How can a small helical protein cover a surface that mixes aromatic rings with charges of both signs? This site offers tryptophan and tyrosines to pack against, but lysine, arginine and glutamate sit beside them, and burying such polar groups without a partner costs energy. The target is a pyridoxamine 5'-phosphate oxidase N-terminal domain-containing protein from the Terrabacteria group.

Target: MPRSLTEPERQAFLAEPRLGVLSVAADDGRPPTIVPVWHHYEPGGDLSFYSHARGRKTGLIERAGAVSFVVKDDAPPYKYVAVEGSLVRTDRPPSADQLAAIARRYLPEDQVQGYVAAELENDLVVYAIRPDRWLSADFGDEDA

Starting binder, 76 residues: MEEQFKRLMRVAREALKDDKEFLEELAVFSERLEEVLAEEEEKGSSEEALLDIFDDFWDMLQYLMFEALYERRKRQ

Folding the sequences together gives this model.
Amino acid sequence: MPRSLTEPERQAFLAEPRLGVLSVAADDGRPPTIVPVWHHYEPGGDLSFYSHARGRKTGLIERAGAVSFVVKDDAPPYKYVAVEGSLVRTDRPPSADQLAAIARRYLPEDQVQGYVAAELENDLVVYAIRPDRWLSADFGDEDA
Amino acid sequence: MEEQFKRLMRVAREALKDDKEFLEELAVFSERLEEVLAEEEEKGSSEEALLDIFDDFWDMLQYLMFEALYERRKRQ
Repeated sequence: MPRSLTEPERQAFLAEPRLGVLSVAADDGRPPTIVPVWHHYEPGGDLSFYSHARGRKTGLIERAGAVSFVVKDDAPPYKYVAVEGSLVRTDRPPSADQLAAIARRYLPEDQVQGYVAAELENDLVVYAIRPDRWLSADFGDEDA
Repeated sequence: MEEQFKRLMRVAREALKDDKEFLEELAVFSERLEEVLAEEEEKGSSEEALLDIFDDFWDMLQYLMFEALYERRKRQ
């Protein structure tokens, strides 16, 4: 049987620069929209990501006021952490510091400032999500 | 919006300039974007349709960059 991660373990797992998958409910009869995004999270805080300020995805997020988000390992020992969360902040436009906090998790430090500057020429929004509910599993070596 | 996205692709190319596989993928990605934009122009597509297309390509660019950096990180 897999075990649930402890609170510090699941927070640390979400804080690593994993590629997370965002899901948001649709309101037009289509299934939920699902997309991988870069994210930022620090234990005890909110999860954030950025997107184009206009489009289907951003409209759905703001109308639903809630998202689901999951990160996982792709190799043994398999783990995942999922979050159901409420939209608690929308920043239009975002600051360079907000984008940098996200981008430095995925880019070498000497590339962050240039990439953020290029991103800010696009019309963007940053969303902050409060984790309301957590689901996690650590399969260890049980299934191997 | 097109000019801003193309500038972002140039910055991404520079950030990962030593990653041959990424550069090849980005070239294919860029060619696909030009094809899609030409098709939408021929159809007379709305500004909203174009915004959704750039949003999709923007999401895909983030994915390509993650895969390049994730693969390198795993092998080290």

All structures are computed, and each verdict rests on a predicted interface, not a measured affinity. Mutations are always in the binder, and each step is compared with the parent sequence, the best design so far.

## Step 1: A15V+Q62M

Q: Binder Ala15, in helix 1, touches target Gln111. Gln62, in helix 3, contacts target Trp38 and hydrogen-bonds to Tyr50. Is A15V+Q62M likely to make the binder stickier?

A: No, likely unchanged, so the parent stays. Val15 adds a backbone hydrogen bond to Gln111. Met62 packs against Tyr50, perhaps offsetting the lost hydrogen bond.

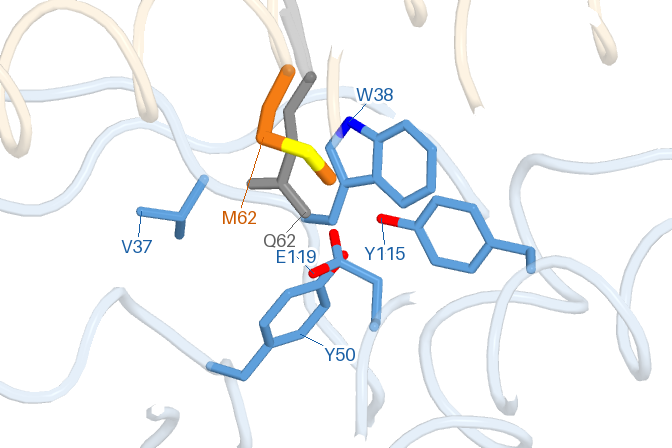
Q62M near target Trp38 and Tyr50, with the old side chain gray, the new one orange and target residues blue. Throughout, dashed lines are the polar contacts of just the one model drawn; the discussion ignores those that don't recur across predictions.

## Step 2: D52Y+Y70R

Q: In helix 3, Asp52 hydrogen-bonds to target Arg56's backbone, and Tyr70 grazes target Asp74. Is D52Y+Y70R a better binder?

A: No, they are predicted to be on par, and the parent stays. Tyr52 trades its hydrogen bond for packing against Gly55 and Arg56. Arg70 forms a salt bridge with Asp74, which may be too exposed to add much.

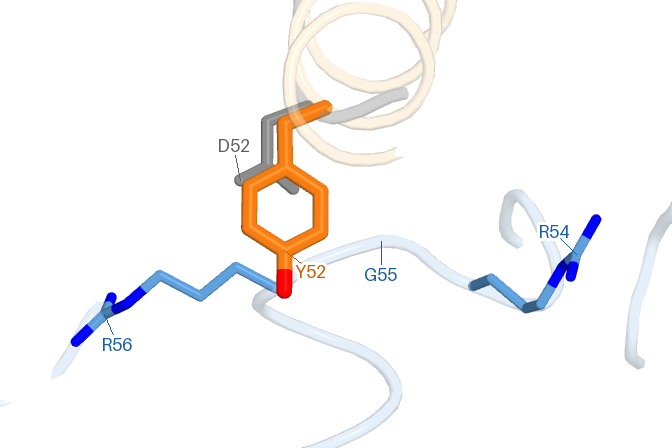
D52Y near target Gly55 and Arg56.

## Step 3: Q4A+E14A

Q: In helix 1, Gln4 rests on target Glu121, and Glu14 brushes target Gln111. Does Q4A+E14A raise, lower or preserve binding?

A: It preserves predicted binding and is not kept. Ala4 still reaches Glu121, while Ala14 has no steady contact. Both original side chains seem dispensable.

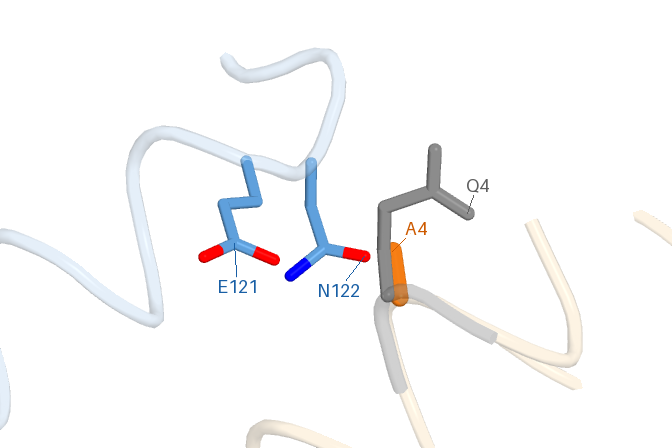
Q4A near target Glu121 and Asn122.

## Step 4: Q62E+M65L

Q: Gln62 contacts target Trp38 and Tyr50, and Met65, a turn along, lies against Trp38 and Tyr115. With Q62E+M65L, does the binder become less sticky?

A: Yes, it is predicted to, and the pair is dropped. The variant cannot be placed reliably. A negative charge near target Glu119 may be unwelcome, though branched Leu65 could also be responsible.

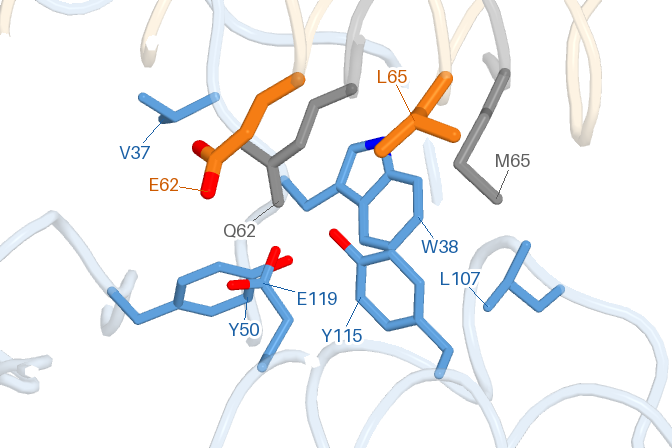
Q62E+M65L with target Trp38, Tyr50, Tyr115 and Glu119.

## Step 5: A15I

Q: Ala15 touches only target Gln111. Is A15I likely to make the binder stickier?

A: No, likely less sticky, so the parent stays. The model finds no trustworthy binding position, leaving no contacts to explain the result.

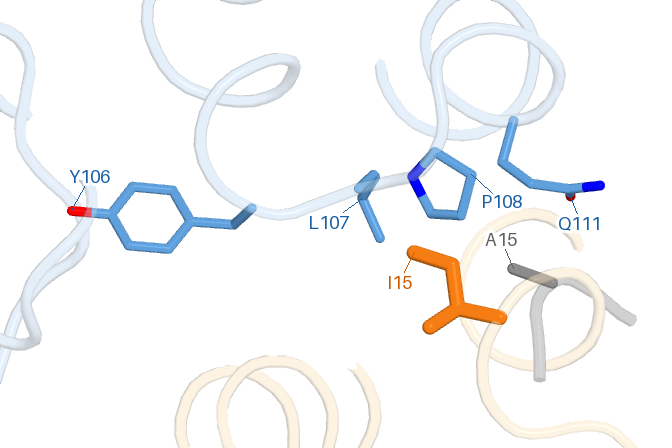
A15I laid onto the parent's pose, near target Leu107 and Gln111.

## Step 6: V11D+E14N

Q: Val11, in helix 1, nestles against target Tyr115 and Ala118, while Glu14 skims Gln111. Is V11D+E14N a better binder?

A: No, it is predicted to be poorer and is discarded. Asp11 keeps only Ala118, and Asn14 makes no steady contact. Binder Leu8 loses Tyr115, and binder Trp58 loses its hydrogen bond to target Glu119. Since position 14 tolerated alanine, a charge on this hydrophobic patch is the likelier cause.

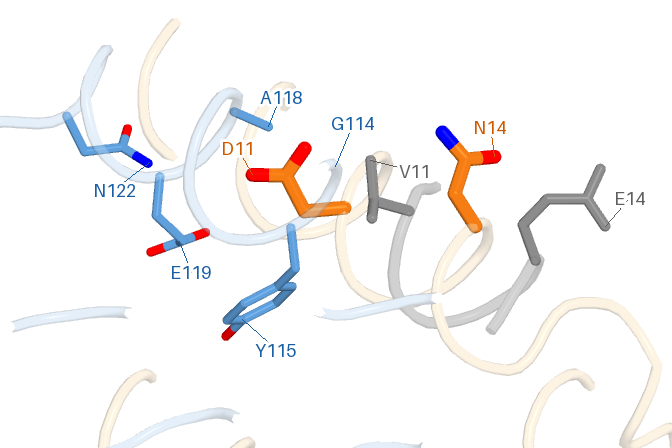
V11D+E14N with target Tyr115 and Ala118.

## Step 7: E48M

Q: Glu48, in helix 3, has no lasting contact with the target. Does E48M raise, lower or preserve binding?

A: It preserves predicted binding, and the parent stays. Met48 finds no partner either, presumably lying outside the interface.

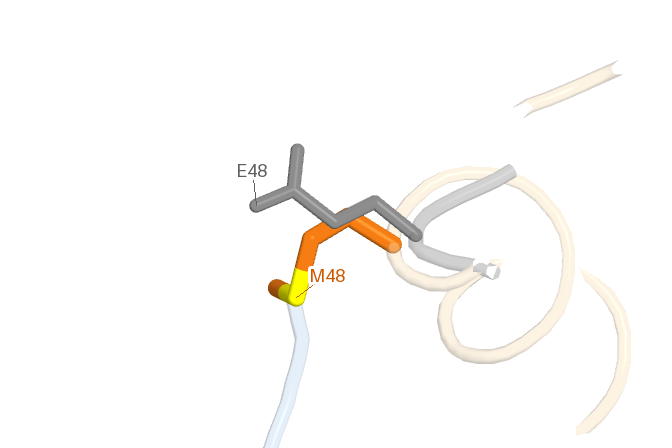
E48M, with no target residue close enough to draw.

## Step 8: Q62H+F66Y

Q: Gln62 contacts target Trp38 and Tyr50. Phe66, in helix 3, sits against target Arg18, Leu19 and Tyr106. With Q62H+F66Y, does the binder become less sticky?

A: No, it is predicted to be stickier and becomes the parent. His62 keeps Trp38 and exchanges the Tyr50 hydrogen bond for bonds to target Tyr115 and Glu119. Tyr66 retains phenylalanine's partners. A compact ring that both packs and hydrogen-bonds plausibly suits position 62, but neither mutation is tested alone.

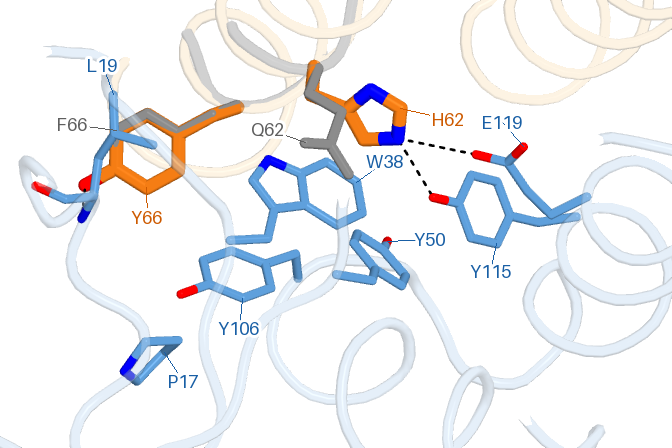
Q62H+F66Y among target Leu19, Trp38, Tyr106, Tyr115 and Glu119.

## Step 9: H62Y

Q: His62 lies against target Trp38 and hydrogen-bonds to Tyr115 and Glu119. Is H62Y likely to make the binder stickier?

A: No, likely far less sticky, so histidine stays. Tyr62 keeps those bonds, but binder Trp58 loses target Tyr50 and Ser51, and binder Asp55 loses target His52. The longer side chain may displace its neighbours.

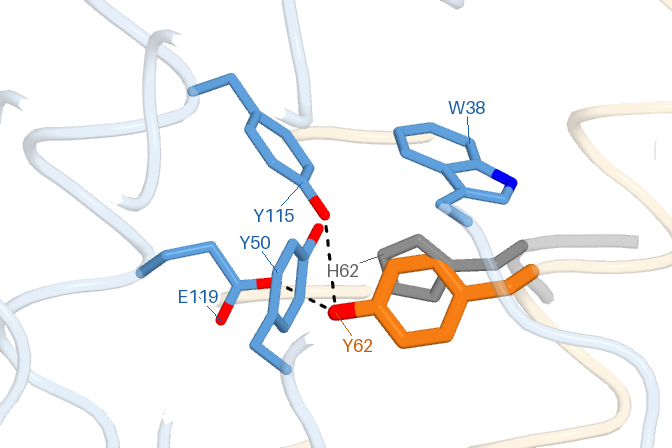
H62Y among target Trp38, Tyr50, Tyr115 and Glu119.

## Step 10: D59L+L69K

Q: In helix 3, Asp59 touches target Val35 and forms a salt bridge with Lys57. Leu69 meets target Leu107 and Pro108. Is D59L+L69K a better binder?

A: No, it is predicted to be much poorer and is dropped. Leu59 keeps both neighbours but cannot pair with the charge. Lys69 hydrogen-bonds to the backbone of target Arg105 and Leu107, while helix 1 loses contacts with Gln111, Tyr115 and Glu119. Either the missing salt bridge or a shifted helix could be responsible.

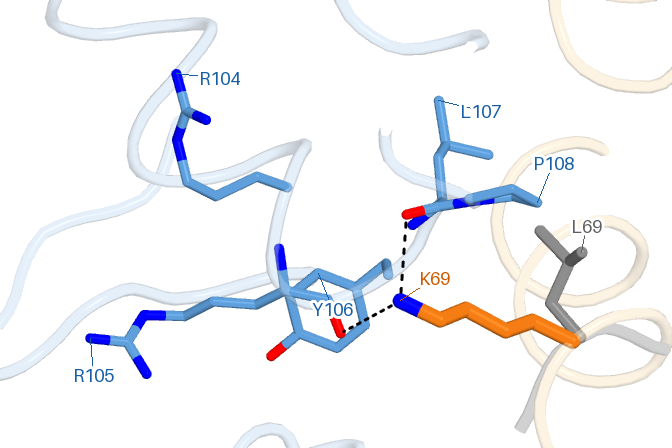
L69K near target Arg105, Tyr106 and Leu107.

## Step 11: L8M+D59S

Q: Leu8, in helix 1, leans on target Tyr115 and Glu119, and Asp59 pairs with target Lys57. Does L8M+D59S raise, lower or preserve binding?

A: It lowers predicted binding, so the parent stays. Met8 keeps its partners, but Ser59 only skims Val35, Pro36 and Lys57. Both replacements of Asp59 lose the salt bridge, suggesting that it matters, though neither comes alone.

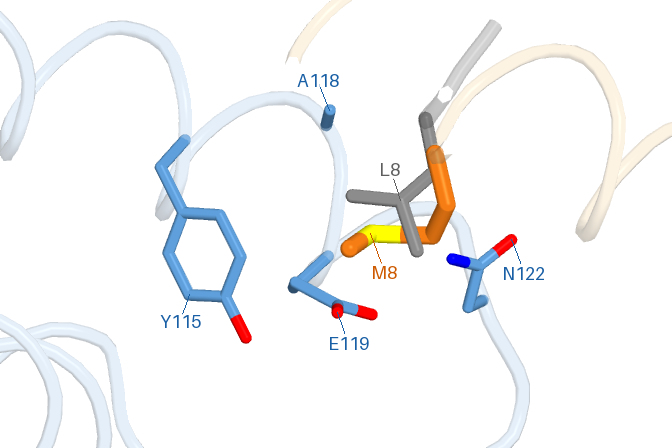
L8M near target Tyr115 and Glu119.

## Step 12: D52N+W58H

Q: Asp52 bonds to target Arg56's backbone. Trp58, in helix 3, covers target Tyr50, Ser51 and Leu124 and hydrogen-bonds to Glu119. With D52N+W58H, does the binder become less sticky?

A: No, it is predicted to be stickier, and both mutations join the parent. Both hydrogen bonds survive, and His58 gives up only Ser51. Binder His62 gains a hydrogen bond to Tyr50, and Leu8 reaches target Ala118. The smaller ring may allow a closer fit, although Asn52 could share the credit.

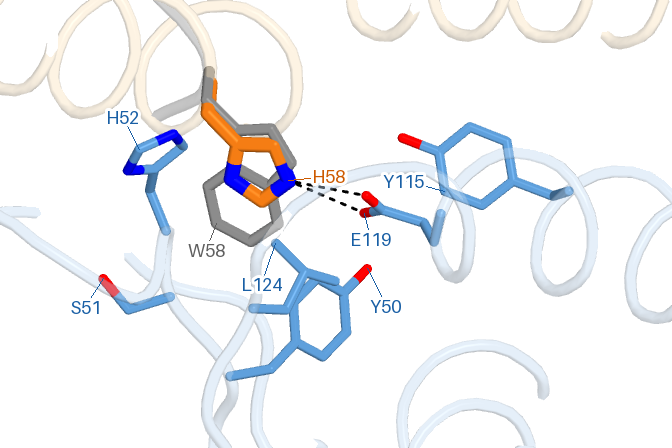
W58H among target Tyr50, Glu119 and Leu124.

## Step 13: A15G+L69M

Q: Ala15 touches target Gln111, and Leu69 rests on target Pro108. Is A15G+L69M likely to make the binder stickier?

A: No, likely unchanged, so the parent stays. Gly15 hardly reaches Gln111, while Met69 keeps Pro108, apparently a fair substitute for leucine.

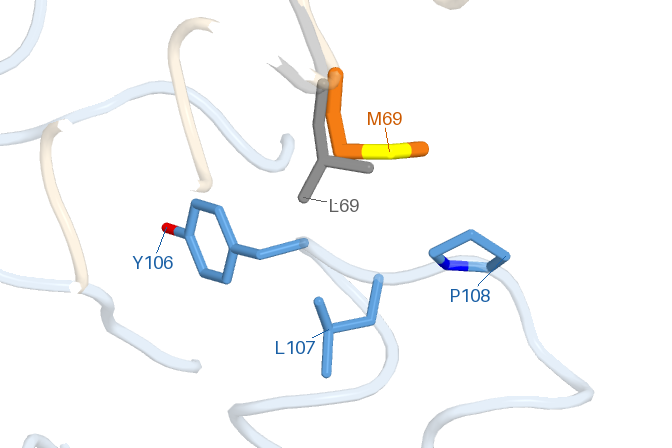
L69M near target Leu107 and Pro108.

## Step 14: Q4A+H58R

Q: Gln4 touches target Glu121. His58 fits against target Tyr50 and Leu124 and bonds to Glu119. Is Q4A+H58R a better binder?

A: No, it is predicted to be poorer and is set aside. Ala4 keeps Glu121. Arg58 gains a salt bridge with Glu119 and a hydrogen bond to target Asn122, but leaves Tyr50 and Leu124. As alanine at position 4 was tolerated earlier, the lost ring packing probably outweighs the charge pair.

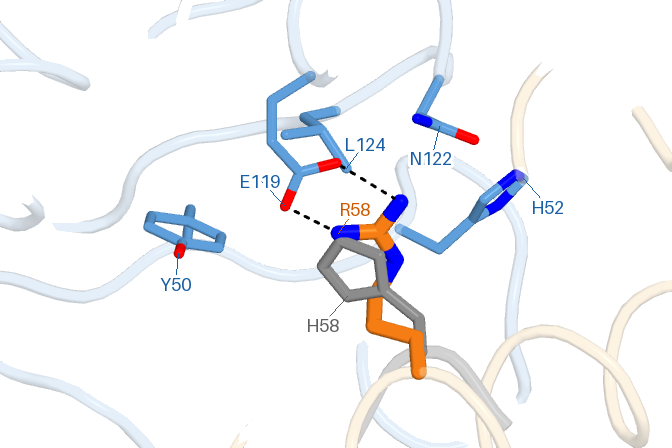
H58R among target Tyr50, Glu119, Asn122 and Leu124.

## Step 15: R7V+H58L

Q: Arg7, in helix 1, forms a salt bridge with target Glu121, and His58 contacts target Tyr50, Glu119 and Leu124. Does R7V+H58L raise, lower or preserve binding?

A: It lowers predicted binding, and the parent stays. Val7 loses touch with the target, Leu58 only brushes Ser51, His52 and Leu124, and binder His62 loses its bond to Tyr50. Each mutation removes a polar link, so either could be the cause.

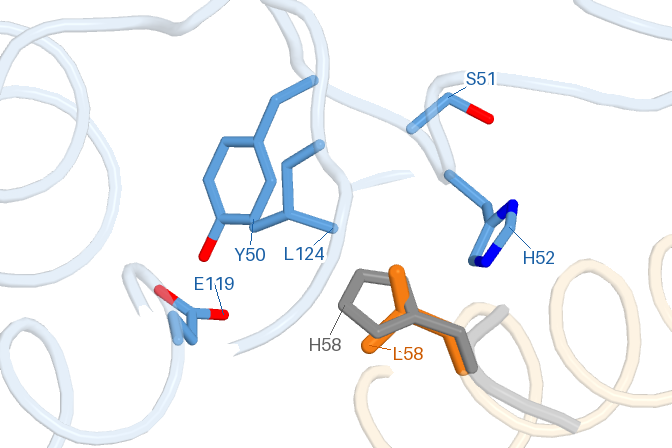
H58L near target Ser51, His52 and Leu124.

## Step 16: A15I

Q: In the present parent, Ala15 still touches just target Gln111. With A15I, does the binder become less sticky?

A: No, it is predicted to be stickier and is kept. Ile15 spans target Leu107, Gln111 and Tyr115. The same mutation hurt in step 5, so the intervening helix 3 changes presumably seat the binder in a way that accommodates it.

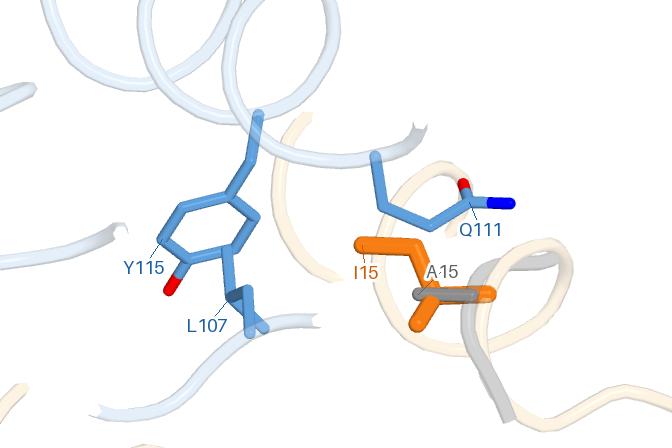
A15I among target Leu107, Gln111 and Tyr115.

## What the target wants

The best design carries A15I+D52N+W58H+Q62H+F66Y and is predicted to bind far better than the start.

Final binder: MEEQFKRLMRVAREILKDDKEFLEELAVFSERLEEVLAEEEEKGSSEEALLNIFDDFHDMLHYLMYEALYERRKRQ

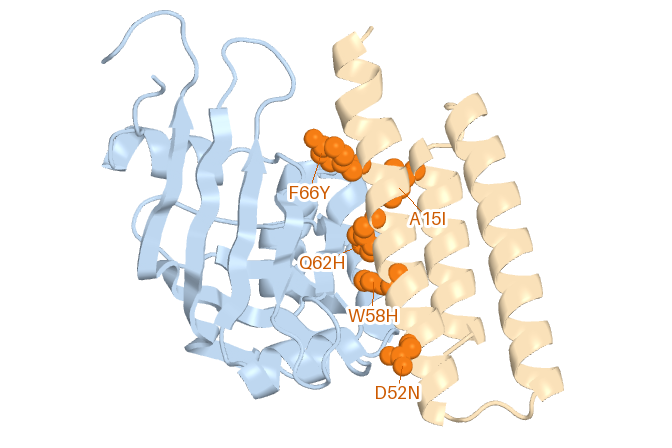
The whole final complex, target pale blue and binder pale orange, with side chains that differ from the start as orange spheres.

The predictions favor compact polar rings at binder positions 58 and 62, where histidines pack against target Tyr50 and hydrogen-bond to Glu119, with His62 also engaging Trp38 and Tyr115. Around them, they favor an acid at 59 for target Lys57, a hydrogen-bonding side chain at 52 for Arg56's backbone, and an aromatic at 66 against Leu19 and Tyr106. On helix 1, they favor hydrophobic residues at 8 and 11 against target Tyr115, Arg7 opposite Glu121, and isoleucine at 15 once helix 3 is remodelled. Binder positions 4, 14 and 48 appear tolerant.

The predictions argue most clearly against tyrosine at 62. With less certainty, since these mutations come in pairs, they also disfavor acids at 11 or 62, arginine or leucine at 58, lysine at 69, and removing the charge at 59.